The target is a DUF937 domain-containing protein from Acetobacteraceae.

Target sequence: MTESNFFTRAGDFLTGATGDHSGLITVLNEILGPITRKDQPTRLEARSKTPEVFDTVSQWQQQDKPPATTESMIRTLFSDAEIRRFSDETGLSAPAAMEILKVIVPLCARDRKRRQLRVPDEAT

Starting minibinder sequence: SSSIEEAYEAEARDVERELIEMGLNPELVEYVVRELVEIAKANPLSLDEFERMLRFLAEIFLDFEEQ

In silico complex, binder last:
């Protein structure tokens, strides 16, 4: 019985009988912000309060395989309420939600920056 | 390694294979799945939580393909 593979489970998850799965991507997009034009900062760039944090975020955005970050960095970039909402919407415990955020946030920063770079410049 | 760690490794191998067969970037997939396994070993998660993380990872990678 190999037909019950990961993609079947992921497909069921994404098409979700309850809609929780589409809500997960929506929550992630809400905490990461909209795709901005190239001349505007990404949300993560805008939230970078110090040069050190900004440099870290910039490195994620330029790397092909950005490494997992720290809990301290996640708490610097996101409010407790945003982290809690992610935990609630994913159904993950608070510790598990933090661990996945540490891995996925750098990857999402990279992806959102790549999407931003594809946005045409506005002629003015 | 413990039996739960063996379960993490088995599930991770299955996920890696399936995502690579879908045509996703194999170097990125292998890297991220490896990171999740190491996180699960260092911060023991239930098998249910680990599977939820893997399903969420798949959802993220599918979203990346939308470009």
């Amino acid at each position: 019985m190999t037909e019950s593979n990961f993609f079947t489970r992921a497909g069921d998850f994404l098409t979700g009988a309850t809609g929780d799965h589409s809500g997960l991507i929506t929550v992630l997009n809400e905490i990461l912000g909209p795709i901005t034009r190239k001349d505007q900062p990404t949300r993560l760039e805008a939230r970078s309060k110090t040069p050190e944090v900004f440099d870290t975020v910039s490195q994620w955005q330029q790397q092909d395989k950005p490494p997992a970050t720290t809990e301290s960095m996640i708490r610097t970039l996101f409010s407790d309420a945003e982290i809690r909402r992610f935990s609630d919407e994913t159904g993950l415990s608070a510790p598990a939600a933090m661990e996945i955020l540490k891995v996925i946030v750098p990857l999402c920063a990279r992806d959102r920056k790549r999407r931003q770079l594809r946005v045409p410049d506005e002629a003015t | 390694s413990s039996s739960i760690e063996e379960a993490y490794e088995a599930e991770a191998r299955d996920v890696e294979r399936e995502l690579i067969e879908m045509g996703l970037n194999p170097e990125l997939v292998e890297y991220v799945v490896r990171e999740l396994v190491e996180i699960a070993k260092a911060n023991p998660l239930s098998l249910d939580e680990f599977e939820r993380m893997l399903r969420f990872l798949a959802e993220i990678f599918l979203d990346f393909e939308e470009q």

All structures here are computer models, and the binding effects are predicted from them rather than measured.

## Variant 1

The replacements Leu28His and Leu62Val are predicted to leave the binder less able to bind than the starting design, which serves as the reference until a variant surpasses it. Binder Leu28 originally grazes target Asp64, Lys65, Leu107 and Arg110, while Leu62 grazes target Leu14. The variant cannot be placed reliably, and such light contacts do not explain the loss.

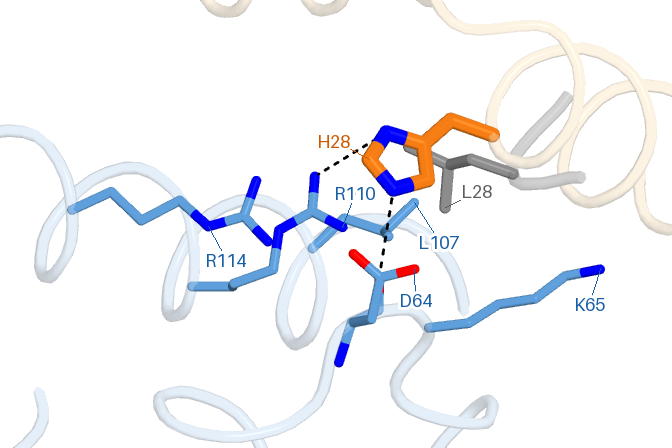
Leu28His near target Lys65, Leu107 and Arg110, with the old side chain gray, the new one orange and target residues blue. In every panel, a dashed line is a polar contact in that particular model; the text follows the consensus of the predictions, so the two can differ.

## Variant 2

Once Tyr31Leu, Val32Leu and Phe64Gln are introduced, the modelled interaction weakens, and the reference stands. Binder Tyr31 lies along target Lys65, Pro66 and Pro67, hydrogen-bonding to the Pro66 backbone. Binder Val32 and Phe64 both meet target Leu107. Removing two aromatic rings may cost nonpolar packing, but the variant has no dependable pose to confirm this.

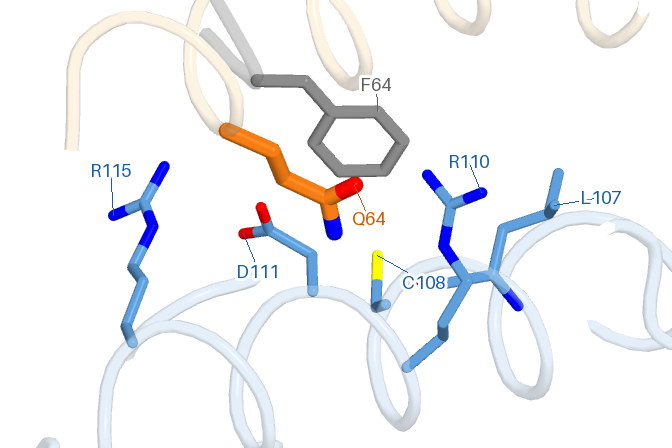
Phe64Gln, overlaid on the reference pose, near target Leu107, Cys108 and Asp111.

## Variant 3

Combining Glu11Tyr, Met22Ser and Leu62Val is predicted to make little difference, so none is kept. Binder Tyr11 gains packing against target Phe13, while Ser22 and Val62 make no lasting contact. Elsewhere, contacts both form and disappear, and these changes may cancel.

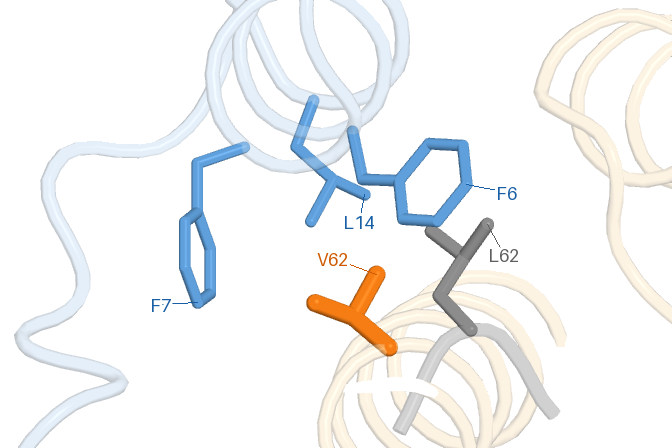
Leu62Val with target Phe6, Phe7 and Leu14.

## Variant 4

With Glu18Leu and Leu45Glu, computed binding trails that of the reference, and both are discarded. Binder Glu18 has no steady partner in the reference, but loop residue Leu45 rests on target Ala96. A carboxylate probably suits that nonpolar spot poorly, although the variant's placement is uncertain.

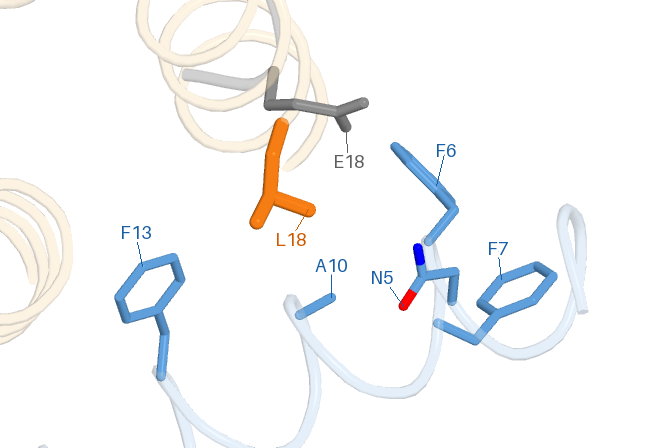
Glu18Leu with target Phe6, Phe7, Ala10 and Phe13.

## Variant 5

The binder receives Val15Ile, Glu18Gly and Phe56Lys. Predicted binding is impaired, and the reference stays. Of the original residues, only Phe56, on helix 3, steadily engages the target, among its Leu24, Leu28, Phe86, Ile100 and Ile104. No convincing pose emerges. Burying a lysine charge in this hydrophobic patch would be costly, and glycine may also destabilize binder helix 1.

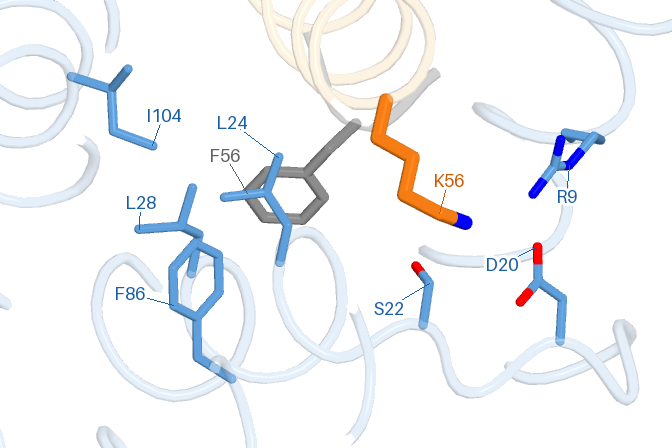
Phe56Lys with target Leu24, Leu28, Phe86 and Ile104.

## Variant 6

The predicted outcome for Asn43Met is a gain, and this variant becomes the reference. At the end of binder helix 2, asparagine lies against target Glu99, whereas methionine reaches target Pro95 and Ala96. Its flexible, nonpolar chain plausibly fits these small hydrophobic residues better. The replacement acts alone, though some benefit may come indirectly, as through a new hydrogen bond from binder Glu59 to target His21.

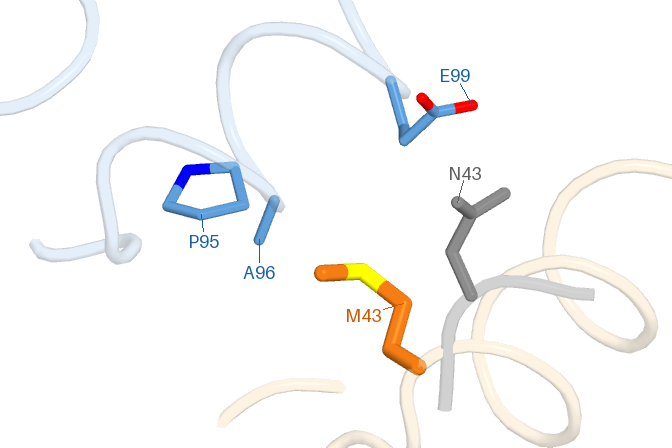
Asn43Met with target Pro95, Ala96 and Glu99.

## Variant 7

Glu27Arg, Leu45Ile, Asp63Val and Phe64Trp are expected to leave the binder far less able to bind, and are dropped. In the reference, binder positions 27 and 45 only brush the target, but Asp63 forms a salt bridge with target Arg115, and Phe64 sits against target Cys108 and Asp111. Valine cannot form that bridge, and tryptophan may be too bulky; without a reliable pose, both explanations remain tentative.

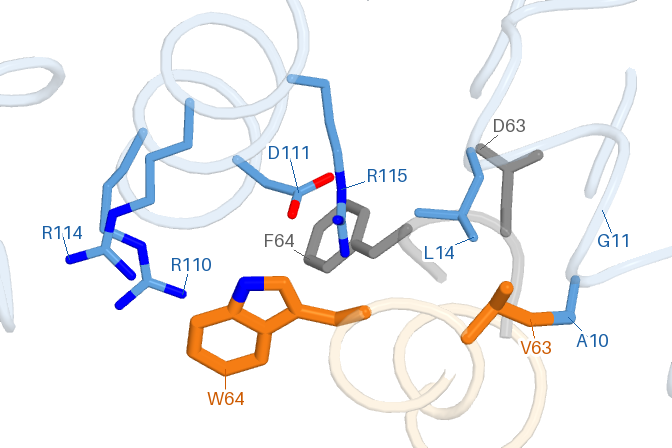
Phe64Trp and Asp63Val with target Arg110, Asp111, Arg114 and Arg115.

## Variant 8

Once Arg55Lys and Ile60Val enter helix 3, the computed interaction strengthens, and both are carried forward. Arginine only skims target Phe13 and Gly16, whereas lysine hydrogen-bonds to the backbone of target Ala17. The smaller valine keeps contact with target Ile104 and trades target Leu28 for Ile25. Binder Arg52 also gains a hydrogen bond to the target's Gly91 backbone, so either polar bonding or repacking could be responsible.

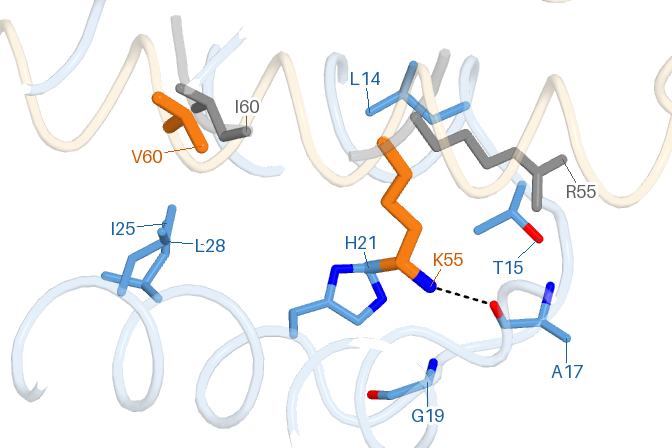
Arg55Lys and Ile60Val with target Ala17, Ile25 and Leu28.

## Variant 9

Met53Phe is predicted to be a large setback and is rejected. Binder Met53, on helix 3, nestles against target Ala96 and Ile100; with phenylalanine, the binder finds no clear position. Both side chains are hydrophobic, so shape is the likely difficulty: a rigid ring may not fit where methionine can bend.

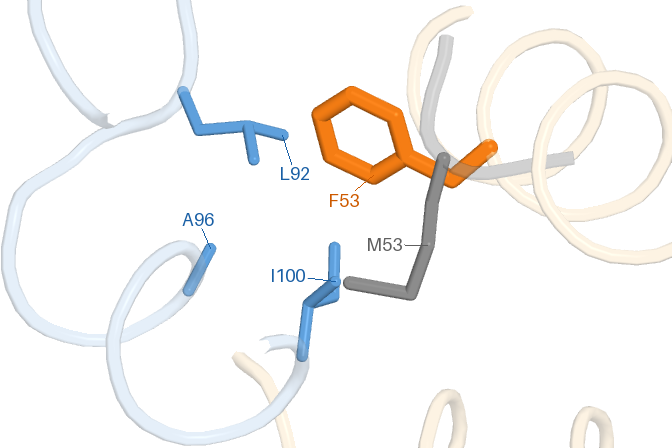
Met53Phe with target Leu92, Ala96 and Ile100.

## Variant 10

With Val15Phe, Arg52Ala, Phe56Tyr and Val60Leu, modelled binding falls far behind that of the reference, which is retained. Alanine removes the side chain that meets target Gly91. Tyrosine adds a hydroxyl at the largely nonpolar patch around target Leu24 and Phe86, leucine reshapes the contact with target Ile104, and Phe15 adds bulk to binder helix 1. The pose is unresolved, and any of these could contribute.

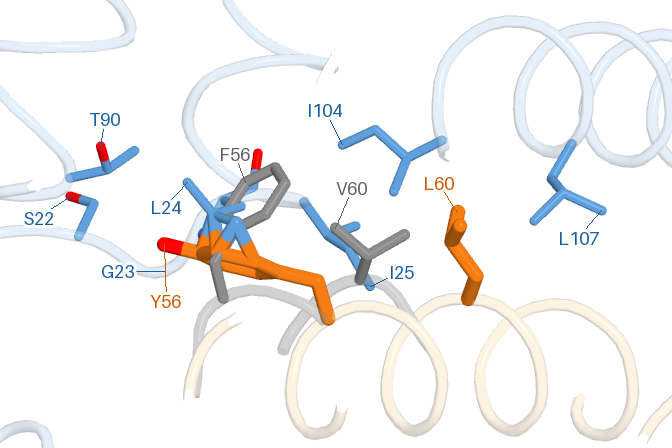
Phe56Tyr and Val60Leu with target Leu24, Ile25, Thr90 and Ile104.

## Variant 11

The binder is changed by Met22Arg and Glu59Asp. Little net effect on binding is predicted, so the reference holds. Arginine gives up methionine's packing against target Phe6 and Ala10, and the shorter acid meets target Ile25 instead of His21 and Leu24. The binder also shifts, perhaps compensating.

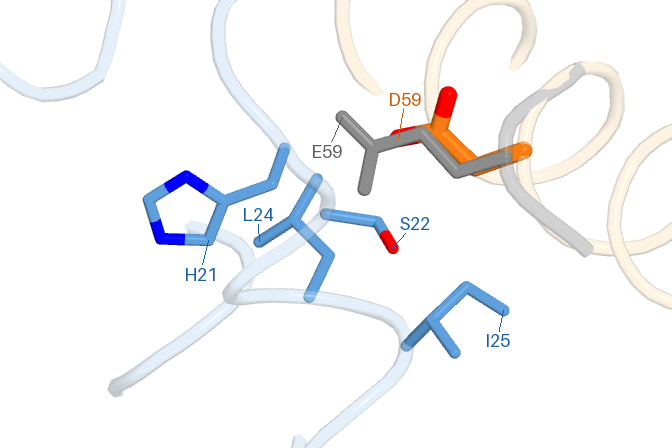
Glu59Asp with target His21, Leu24 and Ile25.

## Variant 12

Against the reference, the computed outcome for Glu27Asp with Tyr31Phe is a gain, and both are adopted. Either acid at binder position 27 only grazes target Lys65. The ring at 31, now lacking its hydroxyl, covers target Pro67 as well as Lys65, and binder Glu35 gains a hydrogen bond to the target's Ala68 backbone. Helix 2 may therefore sit better against this target loop.

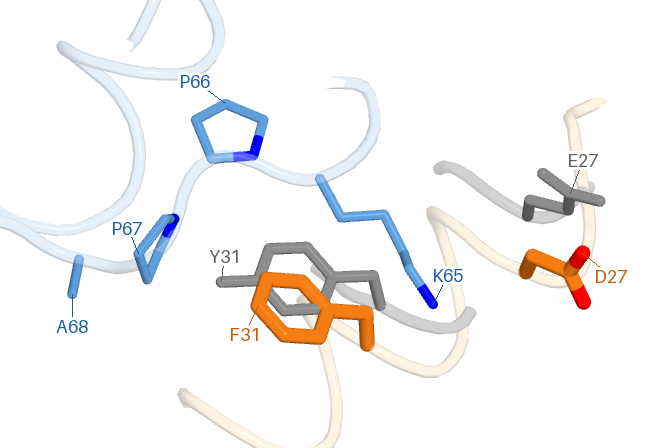
Tyr31Phe and Glu27Asp with target Lys65, Pro66, Pro67 and Ala68.

## Variant 13

Phe64Ile, Glu66Ala and Gln67Asn are predicted to leave the binder better able to bind, giving a new reference. Isoleucine keeps the contacts with target Leu107 and Asp111 but releases Cys108, while binder Leu28 and Phe61 close in on target Leu107. The terminal asparagine lies against target Arg115 and makes a backbone hydrogen bond with Arg118, both of which glutamine scarcely reaches. Binder position 66 stays off the interface, so the other two replacements seem likelier contributors.

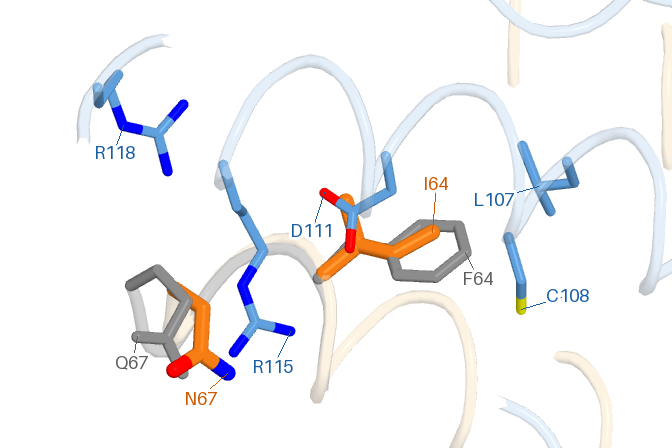
Phe64Ile and Gln67Asn with target Leu107, Asp111, Arg115 and Arg118.

## Variant 14

Once Glu59Asp and Glu65Ala are introduced, predicted binding remains about the same, and neither is kept. Binder position 59 exchanges target Ala17 and Ile25 for Leu24, while position 65 has no steady partner either way. As in variant 11, the length of the acid at 59 appears to matter little.

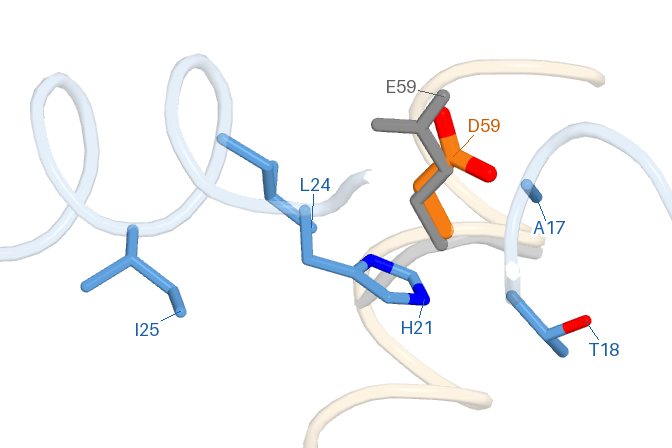
Glu59Asp with target Ala17, Leu24 and Ile25.

## Variant 15

Glu18Ser with Ala42Arg is expected to be roughly neutral, leaving the reference in place. Serine loses the glutamate's packing against target Phe13, and neither residue at binder position 42 holds a target contact. The lost packing may simply be peripheral.

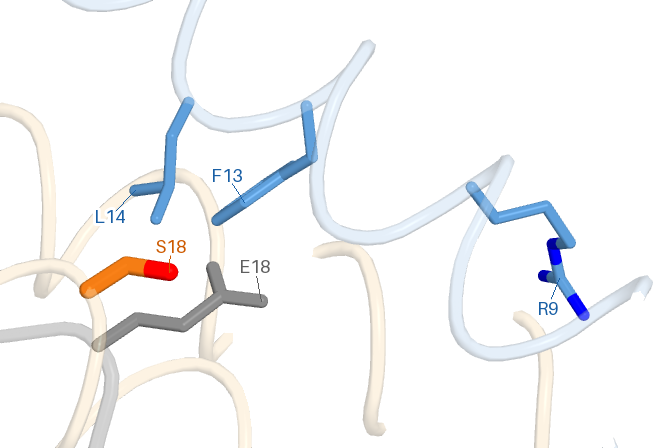
Glu18Ser with target Arg9, Phe13 and Leu14.

## Variant 16

With Asp14Gly, Met22Arg, Glu51Asp and Phe56Thr, predicted binding surpasses that of the reference, and all four are kept. Binder Asp51 forms a salt bridge with target Arg9, where glutamate has no steady contact. Binder Arg22 replaces packing against target Ala10 with a hydrogen bond to the backbone of target Leu14, a residue the new glycine just touches. Threonine preserves the ring's contacts with target Leu24, Phe86 and Thr90, exchanging Ile104 for Ile100. A ring thus seems dispensable here, although the new polar bonds could be masking a cost.

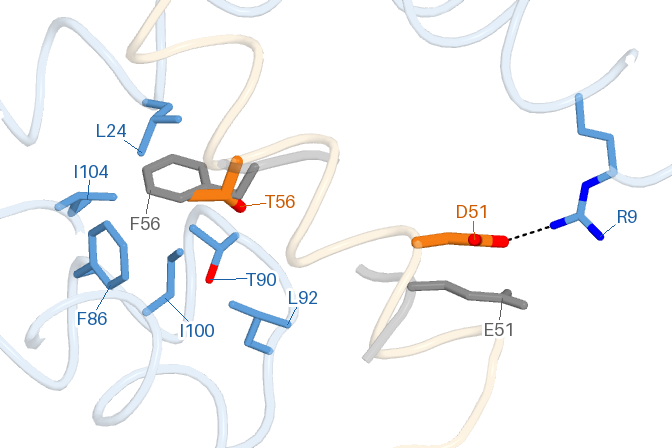
Phe56Thr and Glu51Asp with target Arg9, Leu24, Phe86, Thr90 and Ile100.

## What the predictions favor

Variant 16 is the best design overall, with far better predicted binding than the start and a confidently modelled interface.

Final sequence: SSSIEEAYEAEARGVERELIERGLNPDLVEFVVRELVEIAKAMPLSLDEFDRMLKTLAEVFLDIEAN

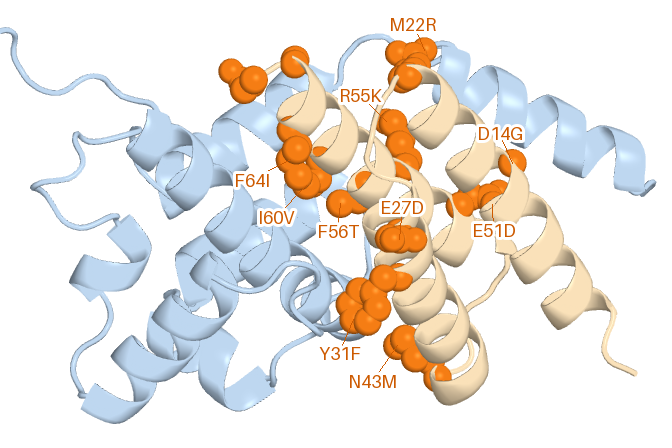
The final complex, with the target pale blue, the binder pale orange and side chains that differ from the start as orange spheres.

The predictions favor an interface carried mainly by binder helices 2 and 3, with moderately sized side chains on the target's hydrophobic surface. The clearest evidence, from single replacements, supports methionine at 43, beside target Pro95, and at 53, against target Ala96 and Ile100. Grouped replacements support phenylalanine at 31 on the target's proline-containing loop, threonine or phenylalanine at 56 near target Phe86, valine at 60 on target Ile104, and isoleucine at 64 on target Leu107.

Around this core, the models favor polar partners: binder Glu35 and Glu49 for target Ala68 and Ser93, Asp51 for target Arg9, and Asn67 beside target Arg115 and Arg118. They strongly disfavor phenylalanine at binder position 53. Lysine or tyrosine at 56, glutamine or tryptophan at 64, glutamate at 45 and valine at 63 also look worth avoiding, though each appears only alongside other replacements.